User: The target is a BTB domain-containing protein from Panagrolaimus.

Target sequence: MGSGMKEAVENRIYIDDFTFEAVKLVIEYLYERNIRNKINEENAYELLHFADKYDVRGLKHVLQDVLMQKITVPNVCMFANMSITSNAHELRECCICFLLKCVGKSVIADVQALDDEISCEVGRRSLL

Starting antibody Fv: VH: QVQLQESGPGLVAPSQSLSITCTVSGFSLTDYDVNWVRQPPGKGLEWLGMIWYNGRKYYNSALKSRLSISKDNSKSQVFLKMNSLHTDDTARYYCARDRHRSLEYWGQGTTVTVSS VL: DIVLTQSPASLSASVGETVTITCRASGNVAGPLAWYQQKQGKSPQLLVYYASNLADGVPSRFSGSGSGTQYSLKINSLQPDDFGSYYCQHRYPRATFGGGTKLEIK

Predicted starting complex, target first:
């Protein structure tokens, strides 16, 4: 994360594609502040999208680390879907593994909302 | 000043293909995503798909086998193609750009009638 | 994919009344939820983004609320210009519109 990326994000502080709150957290990350305890279900989608859009790979890794620790039965389909739209491969894998453990044990209320790529992969792995 | 304008064929025969161009101004296609939405007469809005700033594409899962979205960043144009048209594809077709991950900037739309 | 169910599908109200339109998601979502107004023959217009933020130029009598699977649009003191169709939209993982609510003058 070079100084050019920090300046580019700061010059985009009025990016109308993202909320001020999200851009503020990204700036905090780029100035090496710990933002892990500020990442939650409500801001994860936007932060992952930002990290993917502007190729902020360190941020994407931190976001995935935090979200993987927060996977639950109520949120796993939401997190799995985020992983597809934001190319979050570590989170995707973790969600698939979590879903596999749920097969036959837990009711996943959001399974009909699950991205086809994820549901197909869970189905494929369940036959192995 | 952000603007989007759709241009399409008006009347198309069934089984043919539909091609619509969205010409944008006031922003770069390398910075923003563009969405396609349609509305059949008297009915609700239906999202068709989107193309991201980086060229990644997402489609309505019910329609994805018939849809293709592409763009030319240098011409500020986004393209929608739909194959194997049915009369049910008669609709007003819109392109729209995001602001705050919501569709704030819409074109005026272009009406496409699929009829023999 | 997430399905958005709007209620009611049609609503009649008088000028000056307060109305609430609801949007229920088929799954727990935390992504952006938006509300749009559409007058007949016009492009949709954004009213609310991220569930509760008013778009530029939208009167303060409009307000959005909700989280998770339950969202609402409230219109205080209806004006003649408020009649039309209203749609919710969620953008996760793909954009999805609700079925719409037609608000008609009583």
């Amino acid at each position: 994360m070079g100084s050019g990326m920090k300046e580019a994000v700061e010059n985009r502080i009025y990016i109308d594609d993202f909320t001020f709150e999200a851009v503020k957290l990204v700036i905090e990350y780029l100035y090496e502040r710990n933002i892990r305890n500020k990442i939650n279900e409500e801001n994860a989608y936007e932060l992952l999208h930002f990290a993917d859009k502007y190729d902020v790979r360190g941020l994407k890794h931190v976001l995935q680390d935090v979200l993987m620790q927060k996977i639950t039965v109520p949120n796993v389909c939401m997190f799995a879907n985020m992983s597809i739209t934001s190319n979050a491969h570590e989170l995707r894998e973790c969600c698939i593994c979590f879903l596999l453990k749920c097969v036959g044990k837990s009711v996943i209320a959001d399974v009909q909302a699950l991205d086809d790529e994820i549901s197909c992969e869970v189905g494929r792995r369940s036959l192995l | 000043q952000v603007q989007l304008q759709e241009s399409g064929p008006g009347l198309v025969a069934p089984s043919q293909s539909l091609s619509i161009t969205c010409t944008v101004s006031g922003f770069s296609l390398t910075d923003y995503d563009v969405n396609w939405v349609r509305q059949p007469p008297g009915k609700g809005l239906e999202w068709l798909g989107m193309i991201w700033y980086n060229g990644r594409k997402y489609y309505n899962s019910a329609l994805k086998s018939r849809l293709s979205i592409s763009k030319d960043n240098s011409k500020s144009q986004v393209f929608l193609k739909m194959n194997s048209l049915h009369t049910d594809d008669t609709a007003r077709y819109y392109c729209a750009r995001d602001r705050h991950r919501s569709l704030e900037y819409w074109g005026q739309g272009t009406t496409v009638t699929v009829s023999s | 994919d997430i399905v958005l169910t709007q209620s009611p599908a049609s609503l009649s109200a008088s000028v000056g009344e307060t109305v609430t339109i609801t949007c229920r998601a088929s799954g727990n979502v935390a992504g952006p939820l938006a509300w749009y107004q559409q007058k007949q023959g016009k492009s949709p217009q954004l009213l609310v983004y991220y569930a509760s933020n008013l778009a530029d130029g939208v009167p303060s009598r409009f307000s959005g609320s909700g989280s998770g699977t339950q969202y609402s649009l409230k219109i205080n003191s209806l004006q003649p210009d408020d009649f039309g169709s209203y749609y919710c939209q969620h953008r996760y993982p793909r954009a999805t519109f609700g079925g719409g609510t037609k608000l008609e003058i009583k």

All structures and binding effects here are computed rather than measured, and may be mistaken.

What does the edit H:R99N do?

Expert: It is predicted to diminish binding sharply. H:R99, in CDR-H3, packs against D16 and forms a salt bridge with it (numbering is sequential along each chain; H: is heavy, L: is light, and target residues have no prefix). Shorter, neutral asparagine cannot form that bridge, but the variant has no reliable pose, so the cause is uncertain.

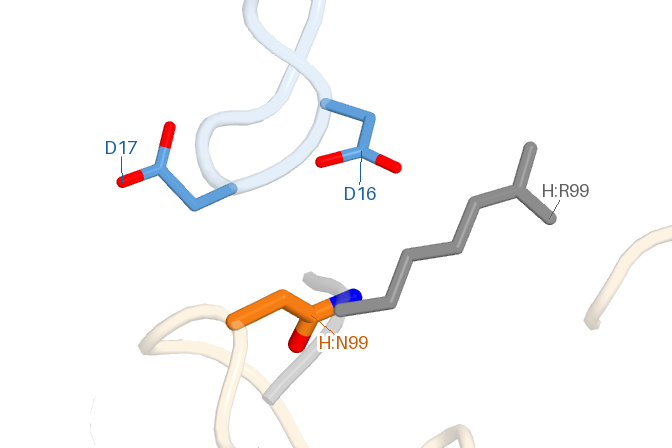
H:R99N near D16 and D17, with the old side chain gray, the new one orange and target residues blue. Each close-up shows one of several predicted models, with close polar atoms joined by dashes; the text follows the consensus of the predictions, so the two can differ.

User: What about L:Y50F?

Expert: This comes out far behind in the prediction. L:Y50, in CDR-L2, rests against T19 and E46, and with phenylalanine the complex cannot be modelled confidently. The hydroxyl may suit these polar neighbors, though packing alone does not explain so large a drop.

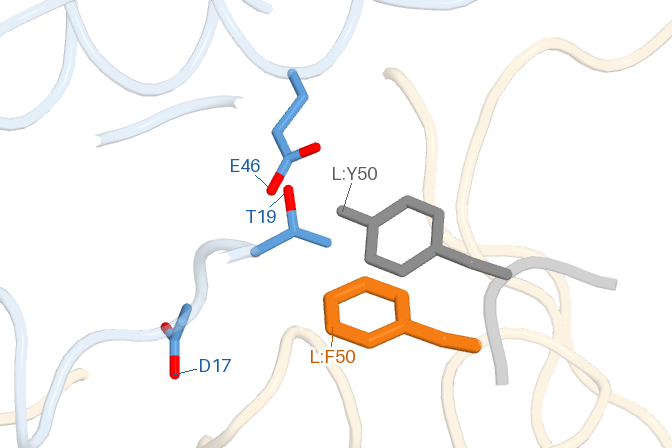
L:Y50F with target residues D17, T19 and E46.

User: And L:N28L?

Expert: It is predicted to boost binding. Leucine keeps this CDR-L1 position's backbone hydrogen bond to D110 and adds packing against N75 and M78. That nonpolar contact plausibly outweighs the hydrogen bonds L:Y92 loses to the N81 and M82 backbone. This variant becomes the working design.

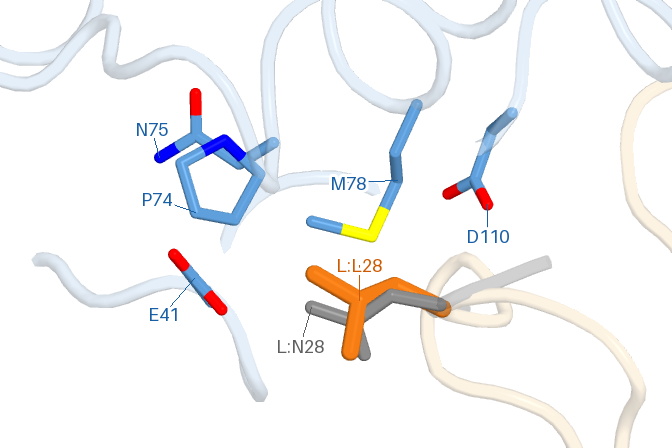
L:N28L beside N75, M78 and D110.

User: How do H:Y53W and L:R94Q fare together?

Expert: The pair is predicted to be neutral and is not kept. Either aromatic ring at H:53, in CDR-H2, lies against K53. Glutamine at L:94, in CDR-L3, gives up the salt bridge to D115, suggesting that bridge is dispensable, unless the other edit compensates.

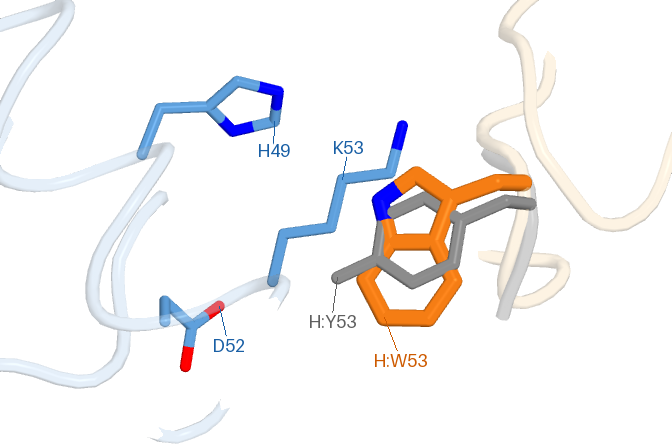
H:Y53W near H49, D52 and K53.

User: Suppose we combine L:L28W and L:P32R.

Expert: The prediction is strongly deleterious, with no dependable pose. L:L28 fits against N75 and M78, and L:P32 against Y45. Both replacements are much larger and might crowd this surface, but neither can be blamed individually.

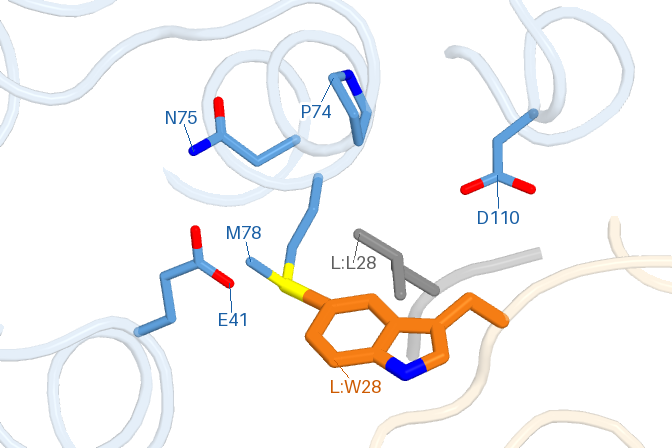
L:L28W with N75, M78 and D110.

User: What happens with H:W52Y, H:R56F, H:Y58T and H:R99E?

Expert: Predicted binding falls steeply, and the antibody finds no convincing placement. In the working design, H:W52 and H:Y58 touch T85, H:R56 forms a salt bridge with D52, and H:R99 contacts D16 and D17. Glutamate could repel those last two aspartates, although the edits cannot be separated.

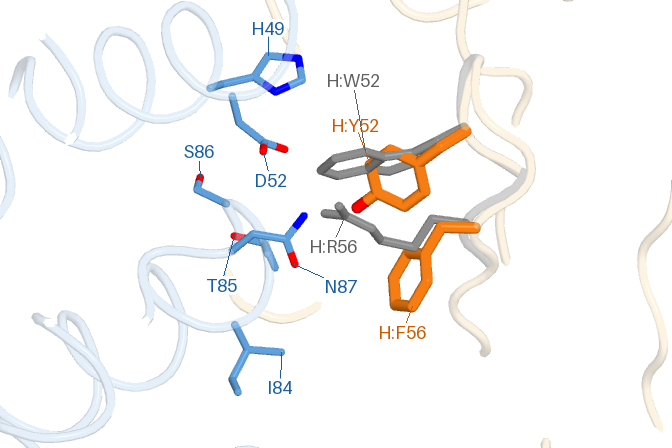
H:R56F and H:W52Y near H49, D52, T85 and N87, with the variant laid onto the working design's pose.

User: And H:Y58G, H:R101Y, L:G31R and L:P32S?

Expert: This variant comes out behind in the prediction. H:Y101 keeps arginine's hydrogen bond to H49 and adds packing on Y45 and E46, while L:R31 gains a salt bridge to E42. However, H:G58 no longer touches T85 and L:S32 leaves Y45. The lost packing may matter more than the gains.

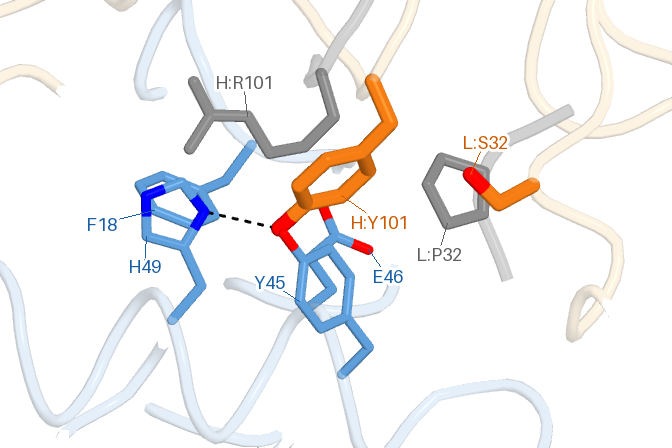
H:R101Y and L:P32S around Y45, E46 and H49.

User: What does H:N54K do?

Expert: It is predicted to be beneficial and joins the working design. Asparagine at this CDR-H2 position makes no lasting contact, whereas lysine reaches the D52 backbone with a hydrogen bond. Salt bridges also appear from H:R56 to E117 and H:R97 to D16, though H:W52 leaves H49. A long, positive side chain probably suits the acidic neighborhood.

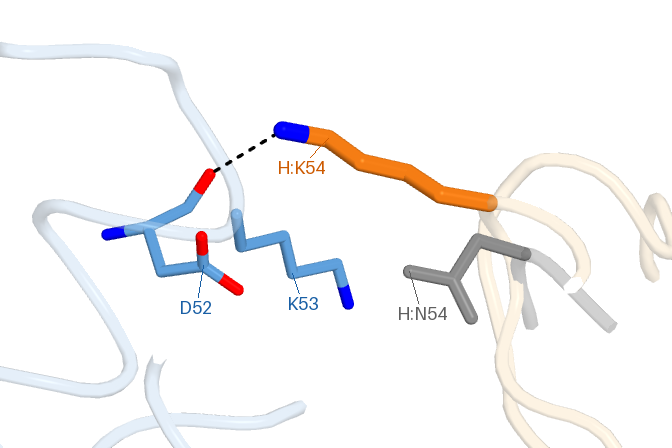
H:N54K beside D52 and K53.

User: How about H:H100F with H:R101P?

Expert: Together they are predicted to diminish binding greatly. H:100 moves from D17 and F18 to Y45 and H49, where H:R101 had packed, and proline only grazes Y45. The light chain also loses contacts with M78, D110 and D115. Proline's constrained backbone may reshape CDR-H3, but this pair does not isolate it.

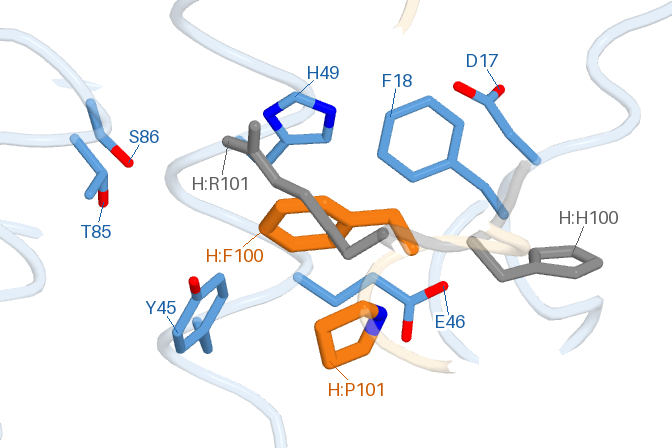
H:H100F and H:R101P among D17, F18, Y45 and H49.

User: What about L:P93S and L:R94S?

Expert: They come out ahead in the prediction, and both enter the working design. L:S93 trades proline's packing on N81, T85 and D115 for a hydrogen bond to D115, while L:S94 drops the salt bridge to that residue. A small hydroxyl may serve this aspartate well, though the credit belongs to the pair.

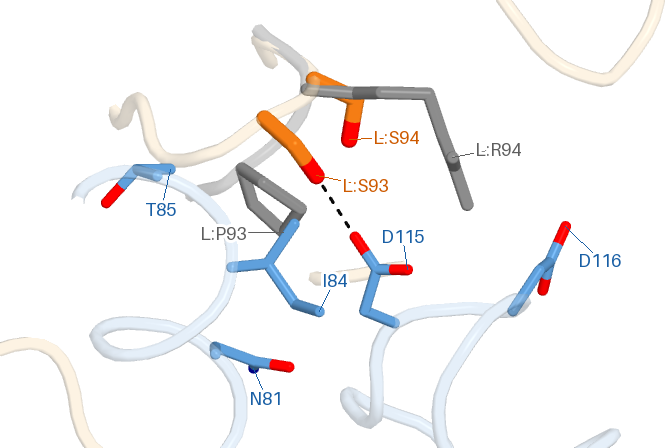
L:P93S and L:R94S near N81, T85 and D115.

User: And H:W52Q, H:H100T, H:R101Y and L:Y92Q?

Expert: This set is predicted to be highly deleterious. Hydrogen bonds form from H:Q52 and H:Y101 to T85, and from L:Q92 to Y45. Yet packing is lost between H:52 and T85, H:100 and D17, H:101 and H49, and L:92 and N81. The new polar contacts seem a poor substitute.

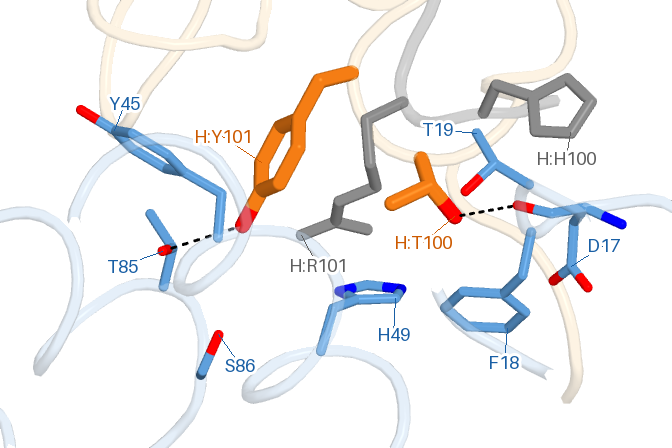
H:H100T and H:R101Y with D17, F18, Y45, H49 and T85.

User: What does H:W52Y do alone?

Expert: The predicted effect is neutral, so tryptophan stays. Tyrosine packs on T85 as tryptophan does, suggesting that either ring will serve.

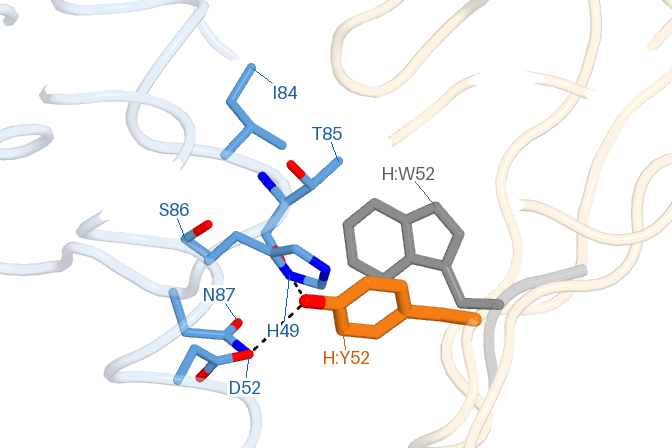
H:W52Y next to T85.

User: And H:W52R with L:L28N?

Expert: That is predicted to diminish binding. Arginine replaces ring packing on T85 with a hydrogen bond to its backbone, and asparagine loses leucine's contact with N75 and M78. This fits the earlier gain from leucine, though either edit could contribute.

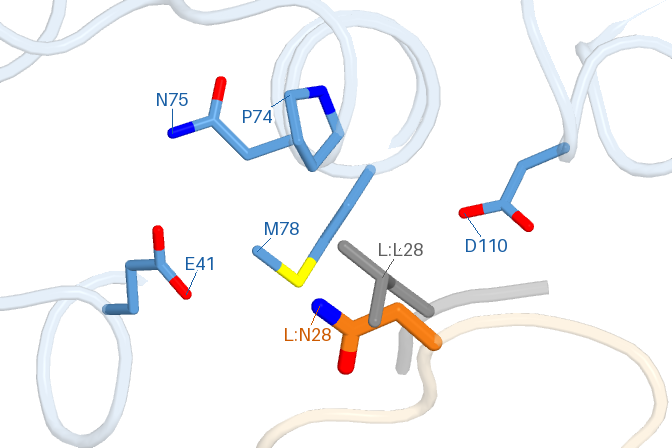
L:L28N near N75, M78 and D110.

User: How do H:H100F, L:P32I, L:Y92F and L:S94R fare?

Expert: They are predicted to boost binding, and all carry into the working design. L:F92 extends tyrosine's packing on Y45 and N81 to M78 and M82, and its backbone hydrogen-bonds to Y45 and T85. L:I32 stays on Y45, H:F100 stays on D17 and F18 without histidine's backbone hydrogen bond, and L:R94 restores the D115 salt bridge. Fuller nonpolar packing is a plausible reason, but no edit is isolated.

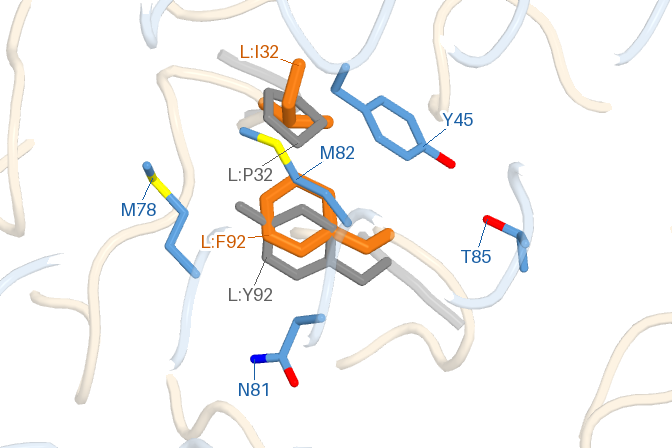
L:Y92F and L:P32I with Y45, M78, N81, M82 and T85.

User: What about H:R56Y?

Expert: Predicted binding is essentially unchanged, and arginine stays. Tyrosine loses the E117 salt bridge and makes no persistent contact, so that bridge appears to add little.

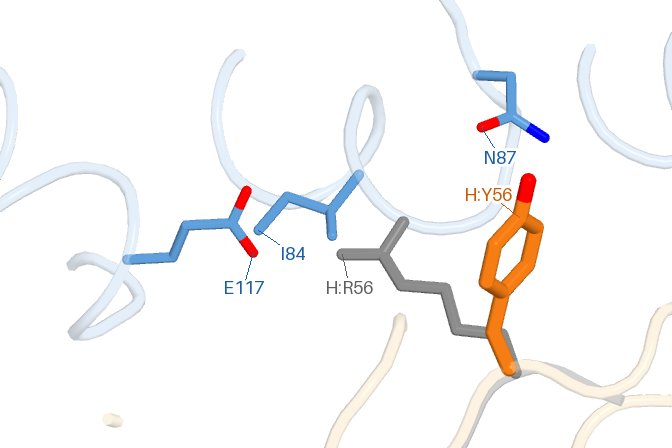
H:R56Y near I84, N87 and E117.

User: And H:R101E?

Expert: It comes out level in the prediction and is not adopted. Glutamate still packs on Y45 but loses arginine's hydrogen bonds to Y45 and H49 and its packing on H49. The contacts do not explain why this costs so little.

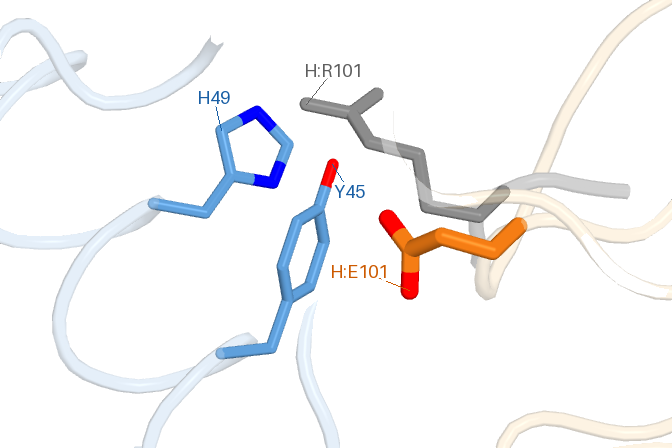
H:R101E beside Y45 and H49.

User: What does H:R99S do?

Expert: It is predicted to be neutral, so the working design stands. Serine gives up the D16 salt bridge and only brushes D17 and H49, while H:Y32 switches its hydrogen bond from D16 to D17 and H:F100 gains contact with Y45. These shifts may compensate. The bridge is not essential in this model, so its loss alone may not explain the earlier asparagine result.

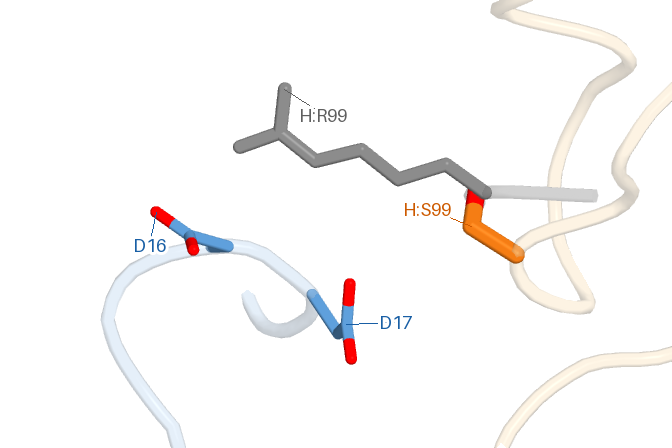
H:R99S near D16 and D17.

User: Which design is best overall, and what does this target want?

Expert: The best is the working design, predicted to bind far better than the start. It carries H:N54K, H:H100F, L:N28L, L:P32I, L:Y92F and L:P93S.

Final sequence: VH: QVQLQESGPGLVAPSQSLSITCTVSGFSLTDYDVNWVRQPPGKGLEWLGMIWYKGRKYYNSALKSRLSISKDNSKSQVFLKMNSLHTDDTARYYCARDRFRSLEYWGQGTTVTVSS VL: DIVLTQSPASLSASVGETVTITCRASGLVAGILAWYQQKQGKSPQLLVYYASNLADGVPSRFSGSGSGTQYSLKINSLQPDDFGSYYCQHRFSRATFGGGTKLEIK

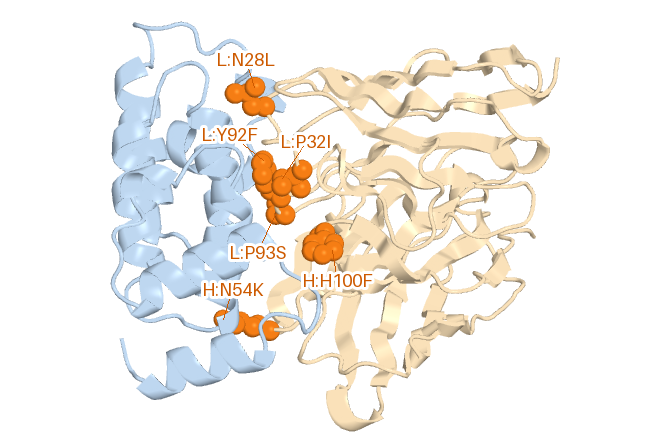
The final complex, with the target pale blue, the binder pale orange and side chains that differ from the start as orange spheres.

The predictions favor nonpolar packing around Y45, N75, M78 and M82. Leucine at L:28 has the most direct support, while phenylalanine at L:92 and isoleucine at L:32 are supported only within a group, as is H:F100 against D17 and F18. They also favor tyrosine at L:50 against T19 and E46, an aromatic ring at H:52, lysine at H:54 near D52 and, less certainly, serine at L:93 beside D115.

Individual salt bridges from H:56, H:99 and L:94 appear replaceable, and H:101 tolerates charge reversal. The predictions argue against phenylalanine at L:50 and, at least in the starting design, asparagine at H:99. With less certainty, since these come from combined edits, they also disfavor very bulky residues at L:28 and L:32 together, glutamate at H:99, proline at H:101, and trading ring packing for polar contacts.